Tuning a nanobody against a DinB family protein

The target is a DinB family protein from Taibaiella, and the sequence used here may be just one domain of it. The binder is a 122-residue nanobody, numbered sequentially along its chain rather than by an antibody scheme.

Target sequence: MSGQIQQWQQQIDEVTHNFREEFGTLNAEELNRKPNGSTWSIAENMEHLISVNDSYFPIVEQLKAGSYKTPFLGKSAFFVKFMGNTLLKSVAPDRKKKMKTFPVWEPKNGSVNPDILQAFVKHQGALKKLVAESEPFLQRGTVISSPANRNIVYTLERAFEVIIAHEQRHFNQASEVMDAIFVNQYKYDI

Starting nanobody: QVQLQESGGGSVQAGGSLKLSCAASGRGLSNYIMGWFRQAPGQDREFVATINENGEPDYADSVKGRFTISRDNAKNTGYLQMNSLKPEDTAVYYCAAIGLGYGDVSGLELYWGQGTQVTVSS

Predicted complex (target, then binder):
Amino acid sequence: MSGQIQQWQQQIDEVTHNFREEFGTLNAEELNRKPNGSTWSIAENMEHLISVNDSYFPIVEQLKAGSYKTPFLGKSAFFVKFMGNTLLKSVAPDRKKKMKTFPVWEPKNGSVNPDILQAFVKHQGALKKLVAESEPFLQRGTVISSPANRNIVYTLERAFEVIIAHEQRHFNQASEVMDAIFVNQYKYDI
Amino acid sequence: QVQLQESGGGSVQAGGSLKLSCAASGRGLSNYIMGWFRQAPGQDREFVATINENGEPDYADSVKGRFTISRDNAKNTGYLQMNSLKPEDTAVYYCAAIGLGYGDVSGLELYWGQGTQVTVSS
């Protein structure tokens, strides 16, 4: 197992720990509470992460089966580098500008999973396994299309870098939601 | 928004030359990567050449040494000089441009021209 894969797995574990430590005592109503109509709940941030990350699993299955077709835009090193670098910058954990997601990855109205944190923790275990199973394709520099848009191309290595950074970003967003919800509750205590 | 229009296609005998142009309108492309792709009948579209915003080119192996990509940002135009043409170069040639409209992946802009036919007879 390469040092890069071990580092990514450690980073996944750190994010999982942070979600459990910060949000593990919240009940389902608190996890689903929205600070306003246009801001995602803590649960919606986790649901979004699961949705985005899960969309990569079929790509890796197709790579393992030898049935994945290399995108023709991926033959241009400049397009691959440009799109990959831009995607990584767009999910940076310290980026202040809100980013629209693709419709396929938007959370549904409200969360229907009362155990979303348990589902997220289980998902994180599957994600670590996916990263480890991808080693041969990482070594080959395999290029993929985004699951959300076939015209967006980048290396599988860049995709995992994006997944990791994206998780930290949404942990930060969920922490801000928690602060917004519970800081208002304390404003009237003397 | 950007519109791309190719020109310079046509018929030529093997060993001949053609120069394709790709004129952009609507927005300047100085920050865009420009490229040429081609599609023969019954085949997938394939990469020919790209040139980044700094003027650095990249080529498919099948055209290296014969084709030269260039750009003139002042004229908002890209070019593909095609020399030593072979019958297998026969295809519709498409100009492409890629850039970011709003500085993130949700604002990714990918534009295609309508294509220009290149026919190389033996």

The site centres on a helical, largely hydrophobic stretch of the target that includes Phe72, Leu73, Phe78, Phe79, Phe82 and Met83, along with nearby loop residues such as Ser76 and Ile152. The nanobody meets it with both its framework and its three binding loops, CDR1, CDR2 and CDR3.

Every structure and binding outcome here is a prediction, with no affinity measurement behind it. Each variant is compared with the parent sequence, meaning the best design up to that point.

1. Say we engineer Ser106 to Thr into the binder's CDR3. Does the prediction show a gain, a loss or no real change in binding? A loss. Ser106 only grazes the target's Met99 and Lys100, and threonine keeps its hydroxyl while adding a methyl group. Yet the variant cannot be placed reliably on the target, a result these faint contacts do not explain. The parent sequence stays.

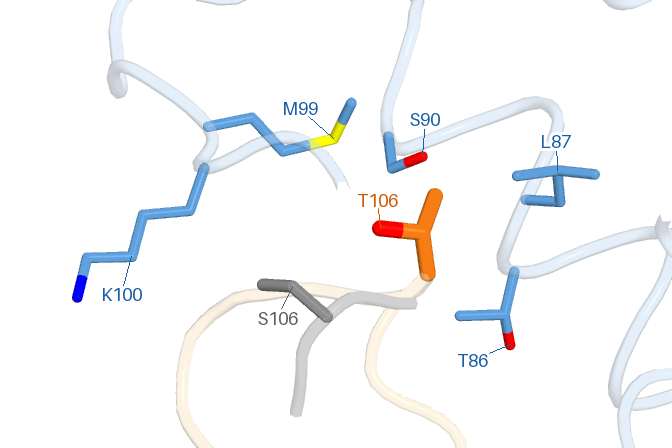
Ser106 to Thr, laid onto the parent's pose near target Met99 and Lys100, with the old side chain gray, the new one orange and target residues blue. Only one of the repeated predictions is pictured each time, with dashes for its possible hydrogen bonds; the text counts only contacts that most of the models share.

2. Is a variant with Thr50 to Tyr and Glu56 to Val, both in CDR2, predicted to bind worse than the parent sequence? Yes, worse. Thr50 hydrogen-bonds to the target's Ser76 and rests against its Phe79, while Glu56 merely brushes its Phe78. No dependable pose emerges for the variant. Tyrosine may be too long to do threonine's close-range job, though the two substitutions cannot be judged separately, and neither is kept.

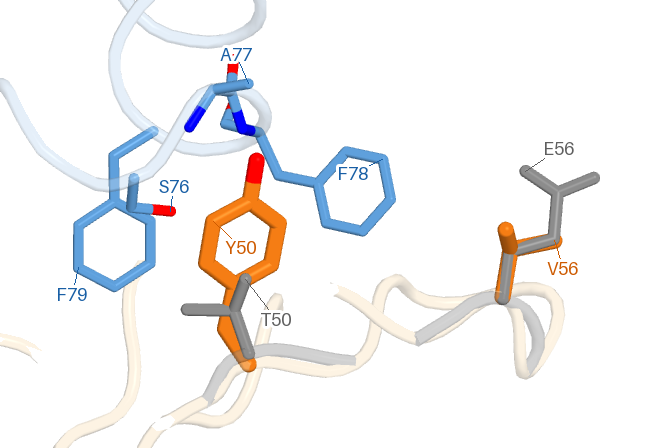
Thr50 to Tyr and Glu56 to Val, laid onto the parent's pose beside target Ser76, Phe78 and Phe79.

3. How would you characterise the impact of Leu100 to Thr, Ser106 to Thr and Gly107 to Leu on the modelled bound state? It is destabilised. Of these CDR3 residues, Leu100 lies against the target's Phe82 and Thr86, Ser106 is peripheral, and Gly107 has no lasting contact. The variant's placement is uncertain. Less hydrophobic surface at 100 or a stiffer backbone at 107 could contribute, but Ser106 to Thr already does poorly alone in this parent sequence. All are discarded.

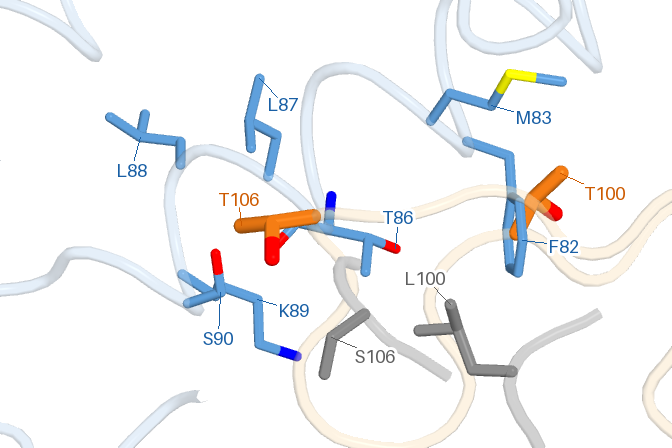
Leu100 to Thr and Ser106 to Thr, laid onto the parent's pose near target Phe82, Thr86 and Leu87.

4. Suppose we introduce Glu56 to Asp and Asp58 to Pro in CDR2, with Ile98 to Met in CDR3. Should we expect gain, loss or no real change? The prediction is a loss. Asp58 leans on the target's Phe78, which Glu56 scarcely reaches, and Ile98 nestles among its Phe79, Phe82 and Met83. The variant has no trustworthy pose. Proline may distort the backbone, or the longer methionine may fit less neatly than a branched side chain. The parent sequence is retained.

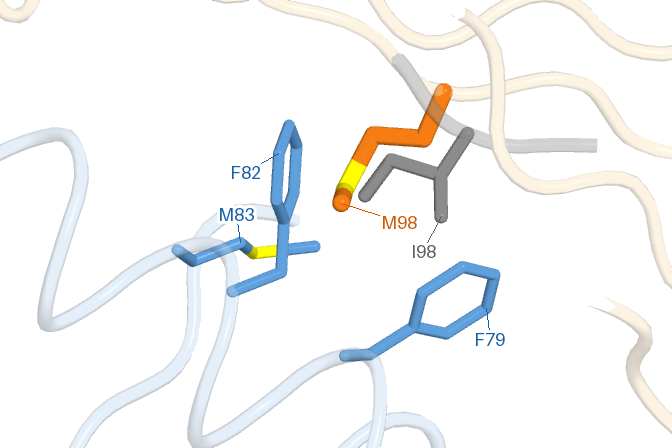
Ile98 to Met, with target Phe79, Phe82 and Met83.

5. Is the variant with Ile98 to Arg and Ser106 to Leu computed to be a poorer binder than the parent sequence? Yes, far poorer, and it finds no convincing position on the target. Arginine brings a long, charged side chain to the spot where Ile98 meets the target's Phe79, Phe82 and Met83. Burying a charge there is a plausible cause, although the leucine at the lightly engaged position 106 may share responsibility. Neither goes forward.

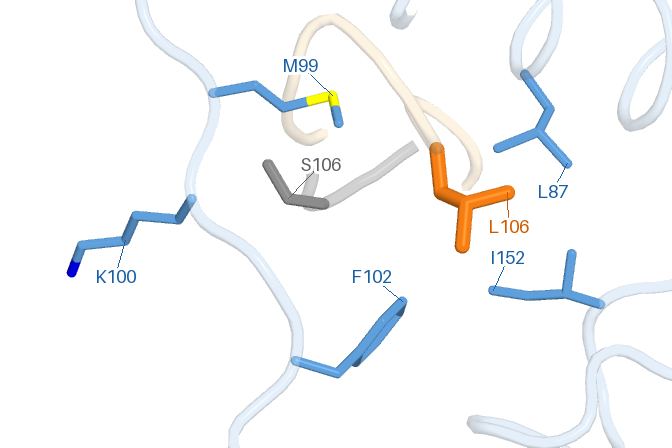
Ser106 to Leu, laid onto the parent's pose near target Met99, Lys100 and Phe102.

6. What do Asn52 to Tyr in CDR2 and Leu108 to Asp in CDR3 do to the predicted bound state? They strongly destabilise it. In the parent sequence, Asn52 sits against the target's Phe78, and Leu108 covers its Phe82, Met83 and Ile152. The variant's pose is unresolved. Aspartate would have to shed water in a greasy patch with no compensating charge, and tyrosine might crowd Phe78, so either could be at fault. Both are dropped.

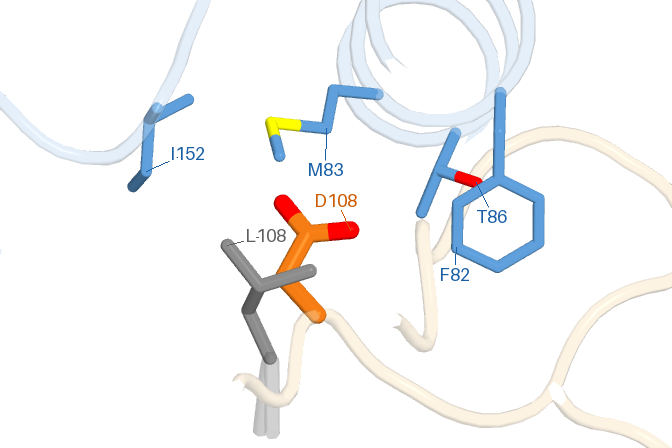
Leu108 to Asp, laid onto the parent's pose beside target Phe82, Met83 and Ile152.

7. Say we build Ile98 to Val, Gly101 to Arg and Tyr102 to Val into CDR3. Gain, loss or no real change in predicted binding? A gain. Val98, one carbon smaller than isoleucine, still touches the target's Phe79, Phe82 and Met83. Position 101 has no persistent contact before or after, and Val102 gives up tyrosine's glancing touch on the target's Lys97. Elsewhere, the binder's Thr50 adds packing against target Ser76, while its Leu100 leaves target Thr86. These contacts do not clearly account for the gain or single out a substitution. This variant becomes the parent sequence.

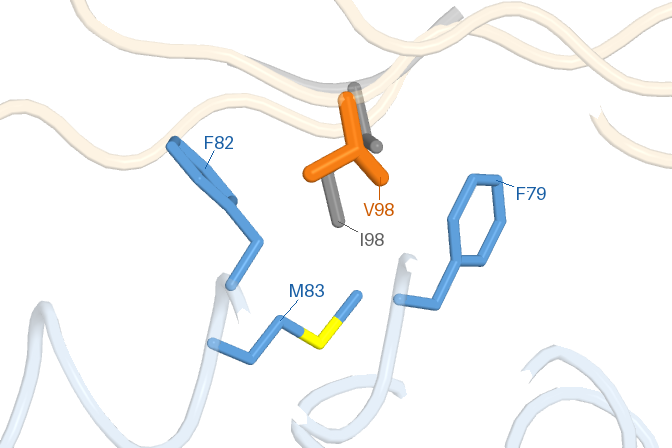
Ile98 to Val, with target Phe79, Phe82 and Met83.

8. Is the Val98 to Phe variant expected to bind worse than the parent sequence? Yes, much worse. Valine fits against the target's Phe79, Phe82 and Met83, whereas with phenylalanine no reliable complex is found. As this is the only substitution, it suggests that being hydrophobic is not enough here: the space seems to suit a compact, branched side chain. Val98 stays.

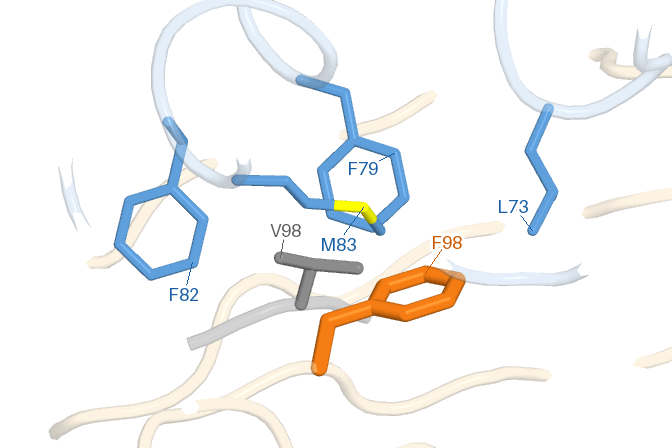
Val98 to Phe, with target Leu73, Phe79, Phe82 and Met83.

9. How does Ser106 to Thr affect the modelled bound state of the present parent sequence? It stabilises it. Ser106 now only skims the target's Arg95, while Thr106 settles against its Met99. The binder's nearby Asp104 gains a salt bridge to that arginine and also meets the methionine, and its Leu100 returns to target Thr86. The same substitution loses in variant 1, so its value appears to depend on the surrounding loop, which has since changed at 98, 101 and 102. Thr106 is carried forward.

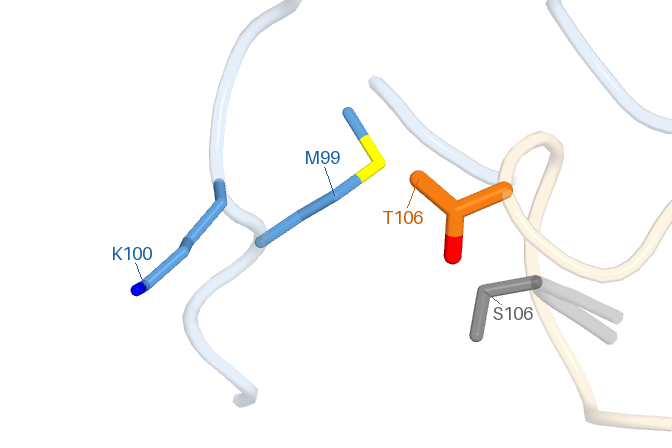
Ser106 to Thr, with the parent laid onto the variant's pose beside target Met99 and Lys100.

10. Imagine combining Ile33 to Leu in CDR1, Thr50 to Ser in CDR2 and Gly103 to Thr in CDR3. Is the computed result a gain, a loss or no real change? A large loss. Leu33 keeps isoleucine's contacts with the target's Phe78, Phe79 and Phe82. Ser50 preserves the hydrogen bond to target Ser76 but, lacking threonine's methyl, stops packing against that serine and Phe79. Thr103 trades glycine's faint contact with target Arg95 for a hydrogen bond to target Lys97, and the binder's Ala96 reaches Phe79, but its Asp104 loses the salt bridge. The new contacts apparently fail to repay those lost, and the parent sequence stands.

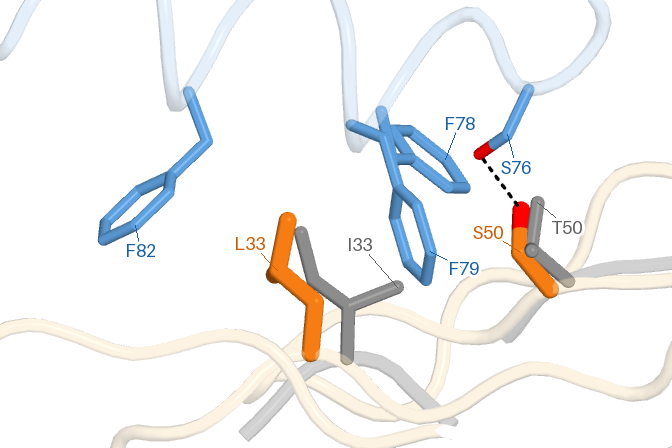
Ile33 to Leu and Thr50 to Ser, with target Ser76, Phe78, Phe79 and Phe82.

11. Is the variant with Gly99 to Asp and Val105 to Ile, both in CDR3, predicted to bind worse than the parent sequence? No, it is better. Asp99, like glycine, hardly touches the target's Phe82. Ile105 retains valine's packing on target Leu87 and Ser90 and its backbone hydrogen bond to Ser90, while exchanging target Met99 for Thr86 and Ile152. The binder's Val102 now meets target Phe82, its Gly103 backbone hydrogen-bonds to target Arg95, and its Thr106 reaches target Phe102. In return, its Val98 leaves target Met83, and its Leu100 and Leu108 leave target Thr86. Isoleucine's extra reach may help reseat the loop, but the credit belongs to the pair, and both are kept.

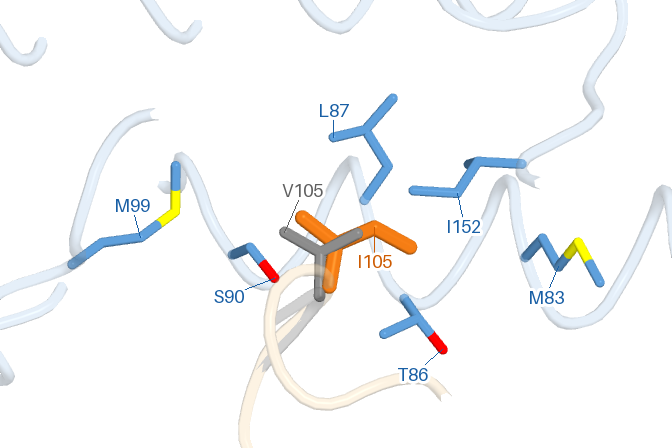
Val105 to Ile, with target Thr86, Leu87, Ser90, Met99 and Ile152.

12. How would you describe the effect of Leu100 to Met on the predicted bound state? It is essentially unaltered. Methionine lies against the target's Phe82 just as leucine does, although the binder's Val102 slips off that ring. This CDR3 position seems to accept either similarly sized hydrophobic residue. With nothing gained, Leu100 remains.

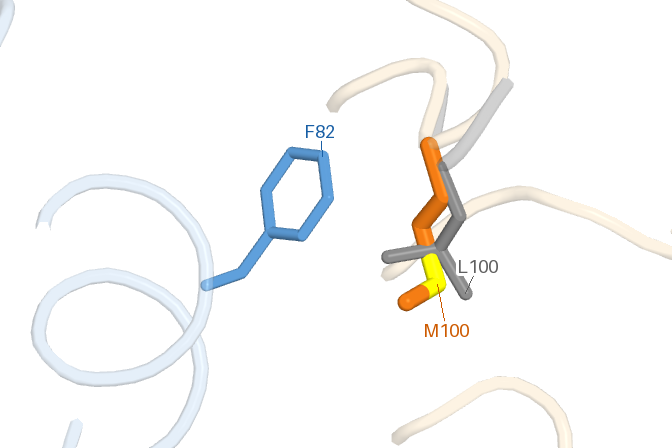
Leu100 to Met, with target Phe82.

13. Say we put Glu56 to Ile into CDR2. Gain, loss or no real change in modelled binding? No real change. Isoleucine makes proper contact with the target's Phe78, which glutamate only grazes. Perhaps this spot is too exposed for the added packing to matter much. The parent sequence keeps Glu56.

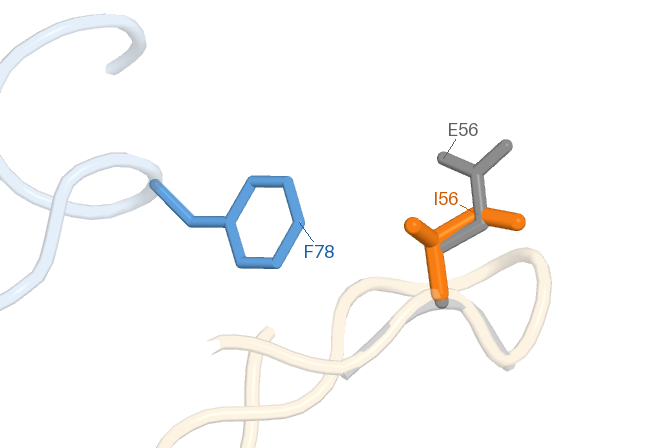
Glu56 to Ile, with target Phe78.

14. Is a variant carrying Ile33 to Leu, Thr50 to Ile and Gly103 to Ala computed to bind worse than the parent sequence? Yes, far worse. Leu33 holds the target's Phe79 and Phe82 but loses Phe78. Ile50 touches target Phe78 and Phe79, yet has no hydroxyl to bond with Ser76. Ala103 loses glycine's backbone hydrogen bond to target Arg95 and just brushes Ser90. The binder's Asp58 also loses a hydrogen bond to the backbone of target Ala77, and its Val102 leaves target Phe82, though its Thr106 gains target Thr101. The missing hydrogen bonds may explain the drop, but variant 10 alters the same positions, so none is isolated. Nothing is adopted.

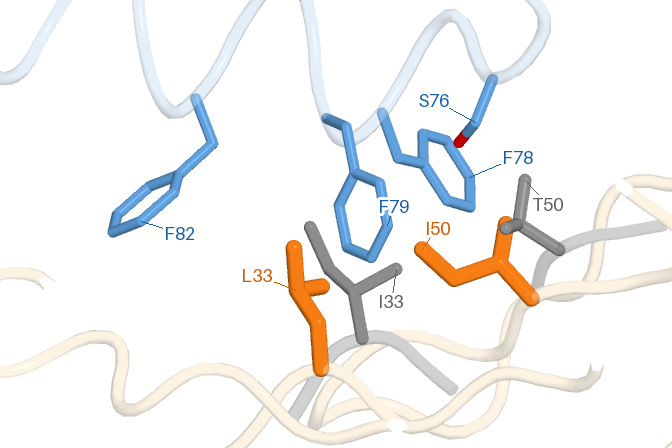
Ile33 to Leu and Thr50 to Ile, with target Ser76, Phe78, Phe79 and Phe82.

15. What impact do Asn52 to Phe and Asp99 to Val have on the modelled bound state? It is greatly destabilised. Asn52 rests on the target's Phe78 and Asp99 is barely in reach of its Phe82, while the variant has no credible pose. As in variant 6, an aromatic ring at 52 accompanies a large loss, hinting at limited room, but each time another substitution could be responsible. The parent sequence is unchanged.

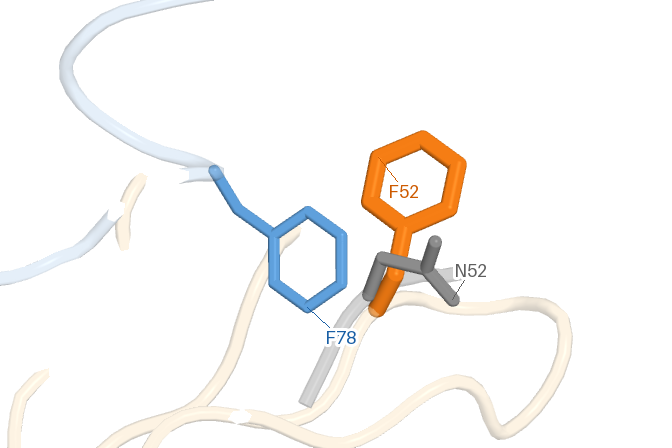
Asn52 to Phe, laid onto the parent's pose beside target Phe78.

The best design overall is variant 11, which has a confidently modelled interface and is predicted to bind far better than the starting nanobody. Its substitutions all lie in CDR3: Ile98 to Val, Gly99 to Asp, Gly101 to Arg, Tyr102 to Val, Val105 to Ile and Ser106 to Thr.

Final nanobody: QVQLQESGGGSVQAGGSLKLSCAASGRGLSNYIMGWFRQAPGQDREFVATINENGEPDYADSVKGRFTISRDNAKNTGYLQMNSLKPEDTAVYYCAAVDLRVGDITGLELYWGQGTQVTVSS

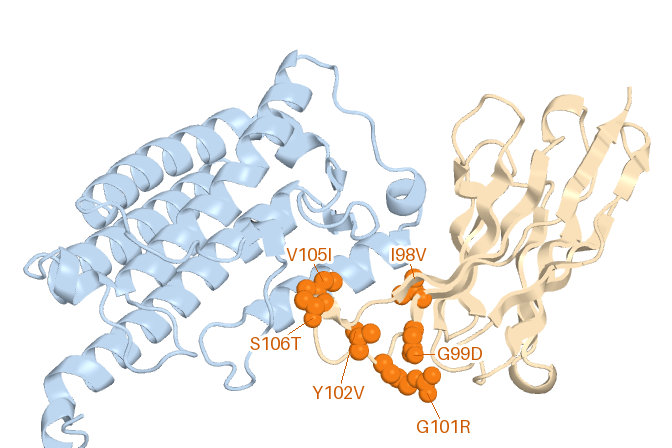
The whole final complex, with the target pale blue, the binder pale orange and the side chains that differ from the start as orange spheres.

What does this target want from a binder? The predictions favour hydrophobic cover for its exposed helical residues. The binder's framework residues Phe37 and Trp112, never varied here, meet target Phe72 and Leu73. Its Ile33 and a compact, branched residue at 98 lie against target Phe79 and Phe82. Leucine or methionine at 100 also serves Phe82, Leu108 covers Phe82 and Met83, and Ile105 reaches toward target Leu87 and Ile152.

Around this core, the predictions favour well-placed polar groups: the binder's Thr50 bonding to target Ser76, its Asp58 to the backbone of target Ala77, and its Asp104 and Gly103 backbone to target Arg95. Threonine is preferred at 106, but only in the remodelled CDR3.

The clearest thing to avoid is a bulky ring at binder position 98. On evidence from combined substitutions, the predictions also disfavour charge at 98 or 108, aromatics at 50 or 52, and replacing Ile33, Thr50 and Gly103 together. Extra hydrophobic contact at position 56 brings no predicted benefit.